Interviewer: What surface does the binder cover on this target, a YD repeat protein from Thiotrichales, or possibly one domain of it?

Designer: Largely hydrophobic strands, bordered by helices and arginine-bearing loops. Every structure and outcome here is a computed prediction, with no assay behind it.

Interviewer: The target sequence is: MENKNHEELIKKAIEAAETEKECAQILETHFKRLHGRKPSKRERAIINADAARAVSVVCDKKTGYIFINTSGRPHPQTEEIHIELKRRMPEDSLDKNKRPVEYCAEFKACNKALHSRHDAKMEDLIVATVLVSDGSPKERCENCKRTTEGAIVLTD

The starting binder, a two-helix minibinder of 63 residues, is: MLTEEQILKMARLASRLVFAAADQIMEFRLANGDDGDDDEEEEDELFDEADEFAEEYIKELMQ

Folding the sequences together gives this model.
């Protein structure tokens, strides 16, 4: 019963996103109505200050459940690093700027997905990562290529 | 079962939701006297809140 609703709801969400021009107009109109103005240049700059800030969507293909995280420092109350990720982690960050492995959007979203089901495995996960600023696909960094090994990654 | 195309489009939806939620959270902070002088820690917290909004929104769509 509930299983048939996942496909219809996802179809509706995708239809809402397919018209980028209409979505942008809806969001801008909605913002102006709520705040009486368009976002300032400074407000937009704060959101785009890190041009590489990413968001990952992770789908557990056995349940259809969706998990979402942006890149950045994990919330202090975040669950422990799941064993599926921990055993794949490099000893030292492979990032040229030594950014911690756990700051990656893919890492954080996969961690939530792995904790959501007792027998979850990295191979159950489908990962798509895009830039927050414009929704363009973003390739996994060297850390995430290791930590998410086994997952299906759509945005490489 | 979600297709790869559907998941990619959901990622684009998530970026739009996160952007919009972060925009609204920043506006709320400015209205309450915050000077908007963000550092990396405040920016990360902003996007944590935006993540929660986006995930909850998508979950409601899937009900």
């Amino acid at each position: 019963m509930e299983n048939k609703n996942h496909e219809e709801l996802i179809k509706k969400a995708i239809e809402a996103a397919e018209t980028e021009k209409e979505c942008a107009q809806i969001l801008e109109t909605h913002f102006k109505r709520l705040h009486g103005r368009k976002p300032s240049k400074r407000e937009r700059a704060i959101i785009n200050a890190d041009a590489a800030r990413a968001v990952s969507v992770v789908c557990d293909k056995k349940t259809g459940y969706i998990f979402i995280n942006t890149s950045g420092r994990p919330h202090p109350q975040t669950e422990e690093i799941h064993i599926e990720l921990k055993r794949r982690m490099p000893e030292d960050s492979l990032d040229k700027n030594k950014r911690p492995v756990e700051y990656c959007a893919e890492f954080k979203a996969c961690n939530k997905a792995l904790h959501s089901r007792h027998d979850a495995k990295m191979e159950d996960l489908i990962v798509a990562t895009v830039l927050v600023s414009d929704g363009s696909p973003k390739e996994r960094c060297e850390n995430c290529k290791r930590t998410t090994e086994g997952a299906i990654v759509l945005t490489d | 079962m979600l297709t790869e195309e559907q998941i990619l489009k959901m990622a684009r939806l998530a970026s739009r939701l996160v952007f919009a939620a972060a925009d609204q959270i920043m506006e709320f902070r400015l209205a309450n006297g915050d000077d908007g002088d963000d550092d990396e820690e405040e920016e990360d917290e902003l996007f944590d809140e935006a993540d929660e909004f986006a995930e909850e929104y998508i979950k409601e769509l899937m009900q």

Each variant mutates the best binder so far, the parent. Would you expect L2F to destabilise the complex?

Designer: No, predicted stability stays about the same. Near the binder's N-terminus, leucine touches target I10, and phenylalanine also reaches I66. That extra contact brings no evident benefit, so the parent stays.

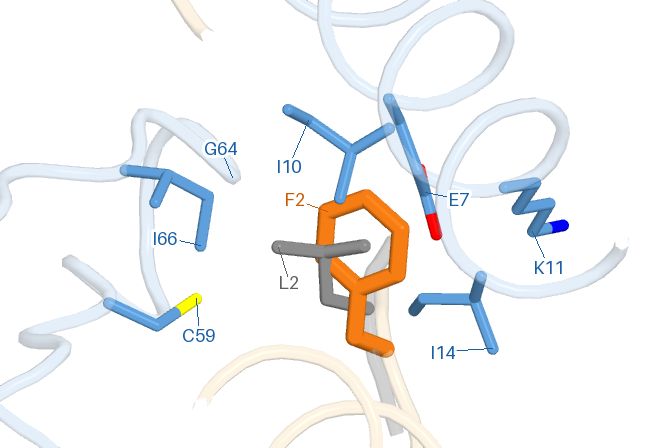
L2F near target I10 and I66, with the old side chain gray, the new one orange and target residues blue. Throughout, dashed lines are the polar contacts of just the one model drawn; the description keeps to bonds found in a majority of the models.

Interviewer: Would M10F, K59R and M62L together tighten or loosen the grip?

Designer: Tighten it, the prediction says, making this the parent. In the second helix, R59 lies against target Y65 and hydrogen-bonds to the I66 backbone, where lysine had no lasting contact. Both methionines packed against target I10 and I66, whereas F10 only grazes V57, and L62 grazes G64 and I66. No single mutation can take the credit.

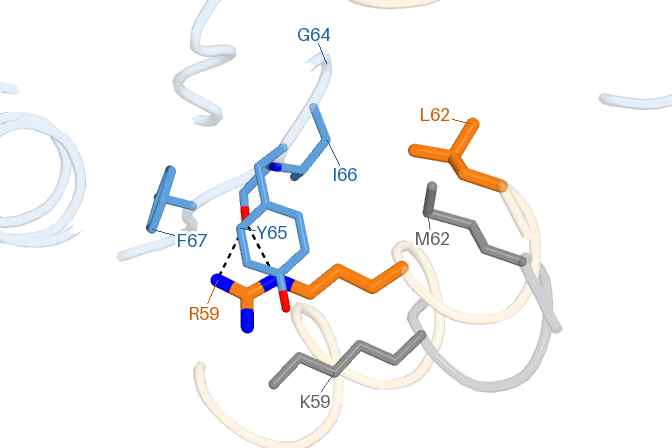
M62L and K59R beside target G64, Y65, I66 and F67.

Interviewer: Is the effect of F28E on affinity positive, negative or null?

Designer: Positive, as modelled, and it carries forward. Neither residue holds a contact with the target from this spot in the first helix, so direct contacts don't explain it. Glutamate may simply suit an exposed position better than an aromatic ring.

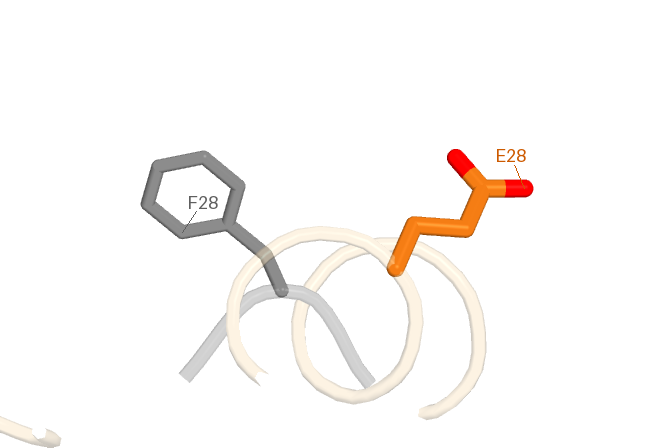
F28E, with no target residue close enough to draw.

Interviewer: Do S15Y, M26K and E55M help or hurt binding?

Designer: They hurt badly in the prediction, leaving no reliable bound arrangement. In the parent, S15 nestles against target V132, M26 brushes R42, and E55 pairs with K112 while hydrogen-bonding to the I68 backbone. Tyrosine might crowd the first site, and methionine cannot form that salt bridge, but the causes aren't separable. We keep the parent.

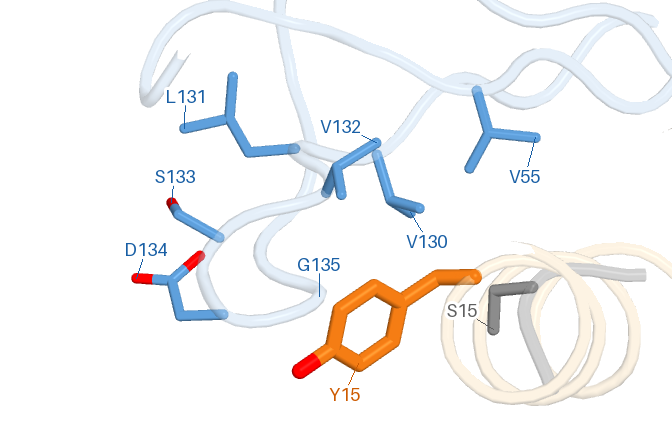
S15Y among target V55, V130, V132 and neighbours.

Interviewer: After F10L and A11F, does the binder bind more or less avidly?

Designer: Far less avidly, the prediction suggests, so both are dropped. L10 loses the faint contact with target V57. A11 sat against target V57, A128 and V130; phenylalanine reaches C59, I126 and L154, but the binder shifts, and its E4 and I7 leave L154. The ring probably needs more room than this site offers.

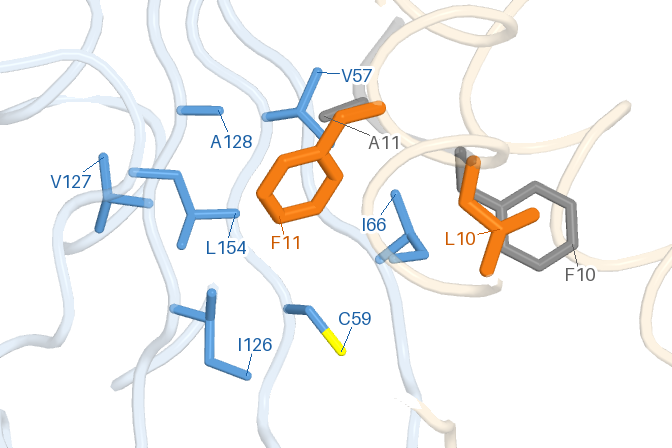
A11F and F10L near target V57, C59, I126, A128 and L154.

Interviewer: Would I7L with D38Y destabilise the complex?

Designer: Yes, severely by prediction, and the parent stands. Leucine touches the same target residues as isoleucine: C59, I126 and L154. Position 38, in the binder's loop, has no settled contact before or after. Branching at 7 or lost loop charge could matter, but the contacts offer little explanation.

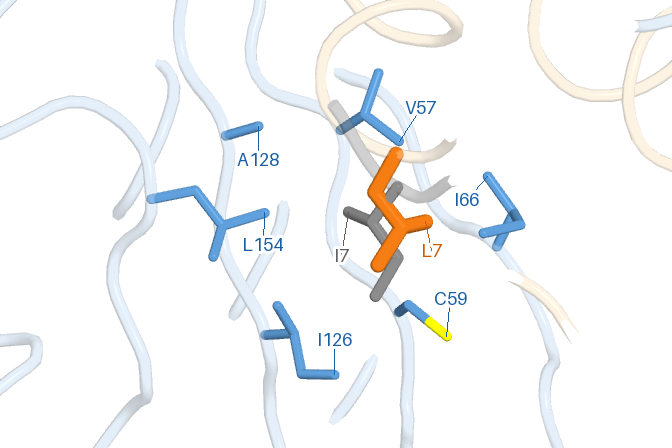
I7L against target C59, I126 and L154.

Interviewer: Would L8K, E27D and I58L tighten or loosen the grip?

Designer: The computed grip loosens, so none is kept. K8 still touches target L154, though lysine is a less natural partner for it than leucine. Position 27 stays out of contact. L58 adds target I66 to its I68 contact, while binder A14 loses I68 and V18 loses V132, hinting at poorer seating of the first helix.

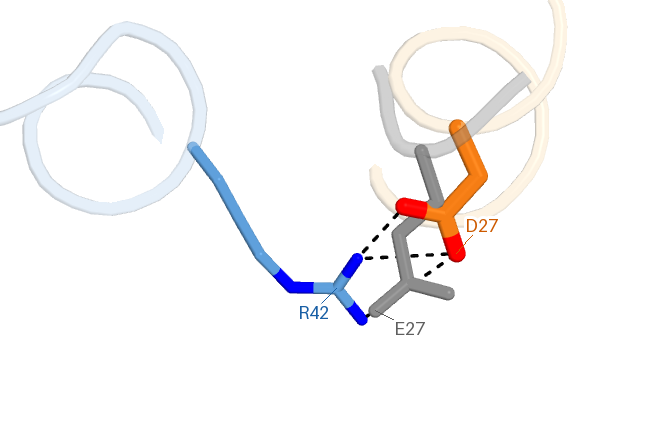
E27D near target R42.

Interviewer: Are F10I and D51S positive, negative or null for affinity?

Designer: Positive in the model, giving a new parent. Isoleucine rests on target V57, which phenylalanine only skimmed. In the second helix, serine keeps contact with target N69 but gives up aspartate's hydrogen bonds to T70. Better hydrophobic fit or one less charge against the strand could be responsible.

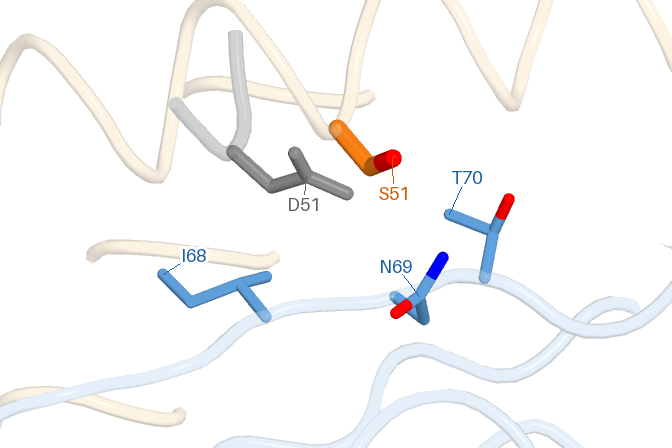
D51S beside target I68, N69 and T70.

Interviewer: Do I10L, E40T and E55D help or hurt?

Designer: They hurt predicted binding greatly and are discarded. Position 10 moves from target V57 to I66, and T40 loses the salt bridge to target R73. The shorter D55 keeps its bonds to target K112 and I68 but no longer touches F67. Binder E43 also loses its pairing with target R53, so weakened charge pairing may contribute.

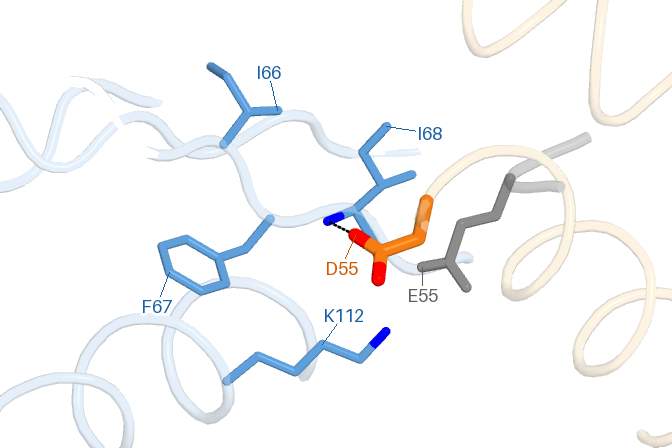
E55D with target F67, I68 and K112.

Interviewer: With I10M, E28F and S51E, is binding more or less avid?

Designer: Less avid, as computed, so the parent remains. The binder shifts, and M10 only skims target V57. F28 forfeits a hydrogen bond that E28 makes to target H35 in this parent, undoing an earlier favorable mutation. E51 gains hydrogen bonds to target N69 and T70, yet the combination still falls short.

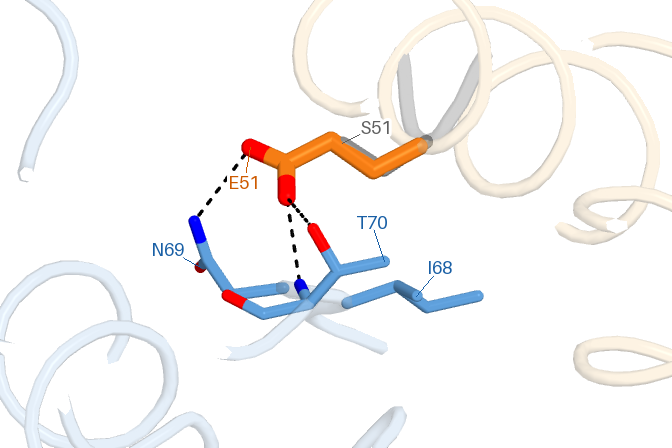
S51E beside target I68, N69 and T70.

Interviewer: Would you expect R59K to destabilise the complex?

Designer: No, modelled stability is about unchanged. The binder shifts, and lysine only brushes target I66, losing arginine's backbone hydrogen bond there and its Y65 contact. Those interactions look dispensable in this parent, though R59 stays.

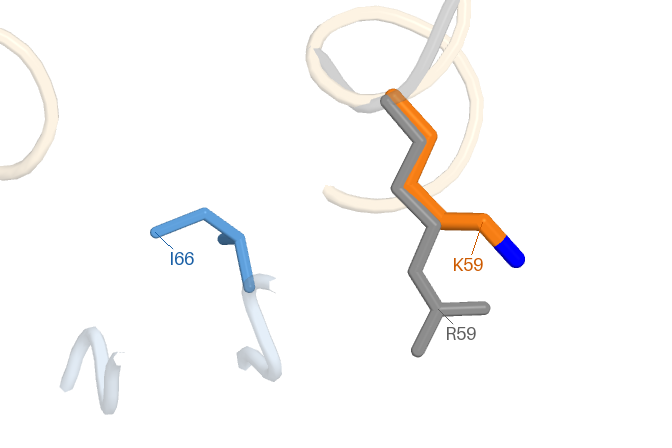
R59K near target I66.

Interviewer: Would A22P and D48F tighten or loosen the grip?

Designer: Loosen it, by prediction, so neither stays. A22 lightly touches target I47; proline loses that and probably strains the first helix. F48 settles on target H75, which aspartate only approached, but the binder shifts and its E55 loses the hydrogen bond to target I68.

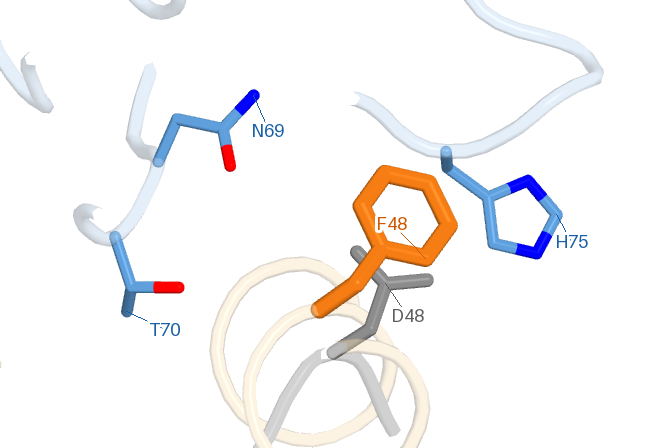
D48F near target N69, T70 and H75.

Interviewer: Is the effect of K9A with E27T positive, negative or null?

Designer: Null, as predicted, leaving the parent in place. A9 gives up a salt bridge to target E18, while T27 removes a negative charge close to target E43. The effects may cancel, or both may be small.

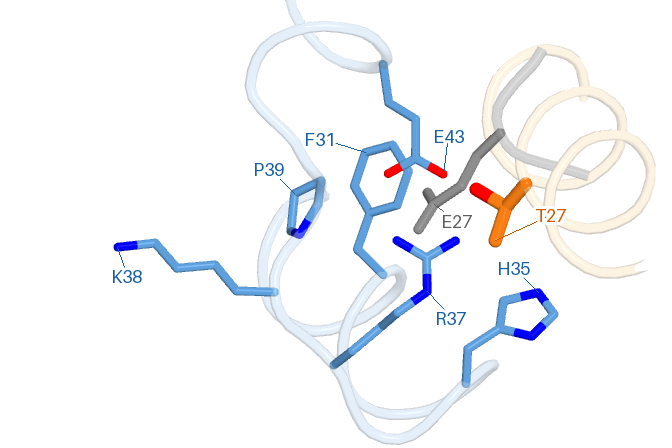
E27T near target R37 and E43.

Interviewer: Do A11K and F47A help or hurt?

Designer: They hurt greatly in the model, which finds no dependable placement, so both are dropped. Lysine puts a long, charged side chain where alanine meets target V57 and V130. A47 removes the ring lying against target R53 and T70. Either could be disruptive.

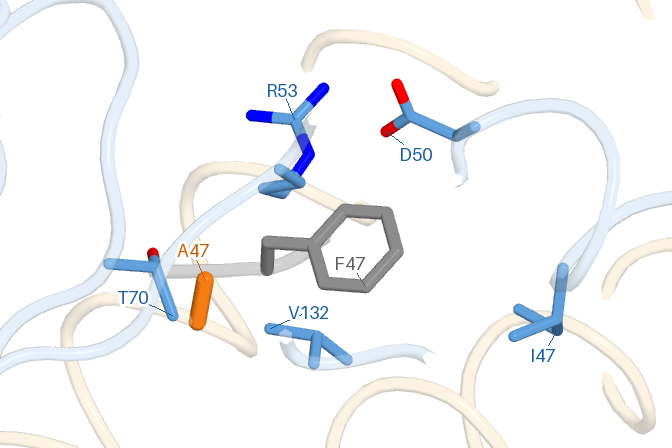
F47A beside target I47, R53 and T70.

Interviewer: After Q24N, does the binder bind more or less avidly?

Designer: Apparently neither; predicted binding looks unchanged, and the parent stays. Glutamine touches target F31 and H35, while the shorter asparagine holds no contact, suggesting that this helical edge contributes little through glutamine.

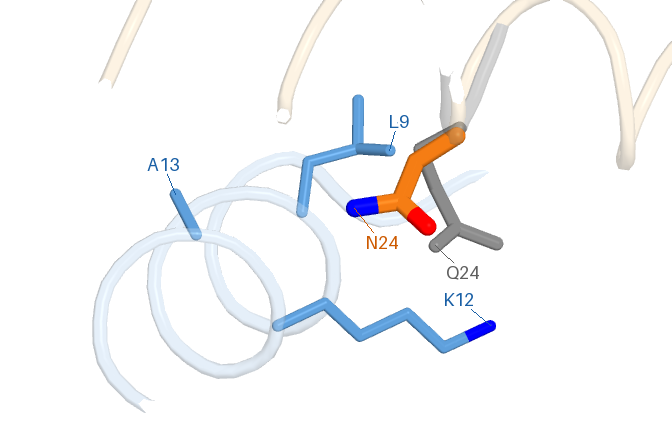
Q24N with target L9, K12 and A13.

Interviewer: Would L8V, Q24M and A54G destabilise the complex?

Designer: Yes, destabilisation is predicted, and they are set aside. V8 still meets target L154, and M24 spreads across target L27, F31 and P39. Position 54 only brushes target I68 either way, but glycine tends to weaken helices, which might outweigh the added packing.

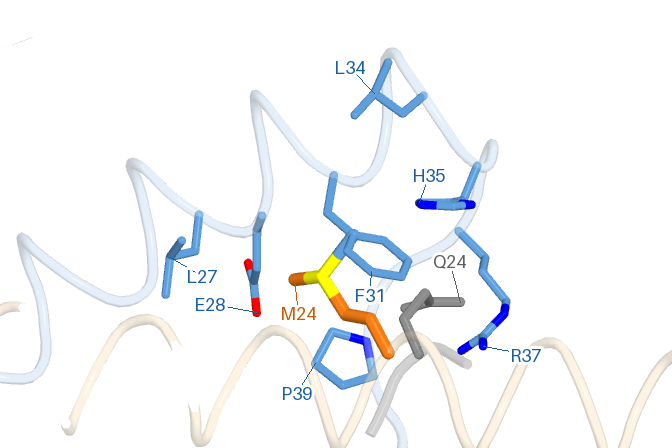
Q24M among target L27, F31, H35 and P39.

Interviewer: Which design is best overall?

Designer: The variant made with F10I and D51S, predicted to bind far better than the start. Altogether it carries M10I, F28E, D51S, K59R and M62L.

Its sequence is: MLTEEQILKIARLASRLVFAAADQIMEERLANGDDGDDDEEEEDELFDEASEFAEEYIRELLQ

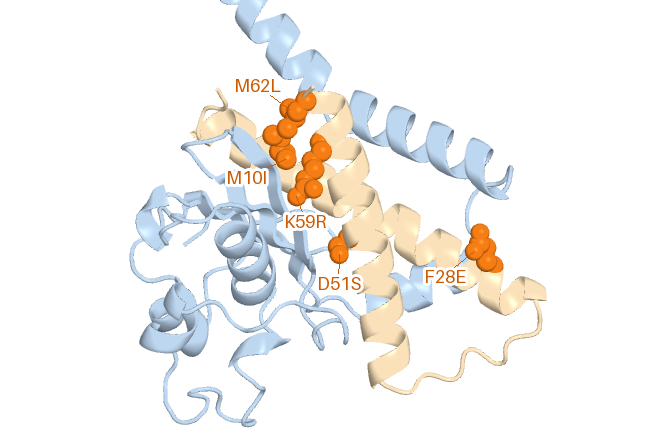
The final complex, target pale blue and binder pale orange, with side chains that differ from the start as orange spheres.

Interviewer: What does this target want from a binder?

Designer: The predictions favor closely fitting hydrophobic residues along the first helix: I7 and L8 by target L154, I10 on V57, and V18 on V132, with small residues at 11 and 15. On the second helix, they favor aromatic F47 against target R53 and T70, acidic E40, E41, E43 and D44 facing the arginines R53 and R73, and E55 reaching K112. Serine suits binder position 51, and glutamate beats phenylalanine at 28.

They argue against bulk at 11 or 15, leucine at 7 or 10, and proline or glycine inside the helices, though each of those warnings rests on combined mutations. Extra contacts alone do not ensure better predicted binding.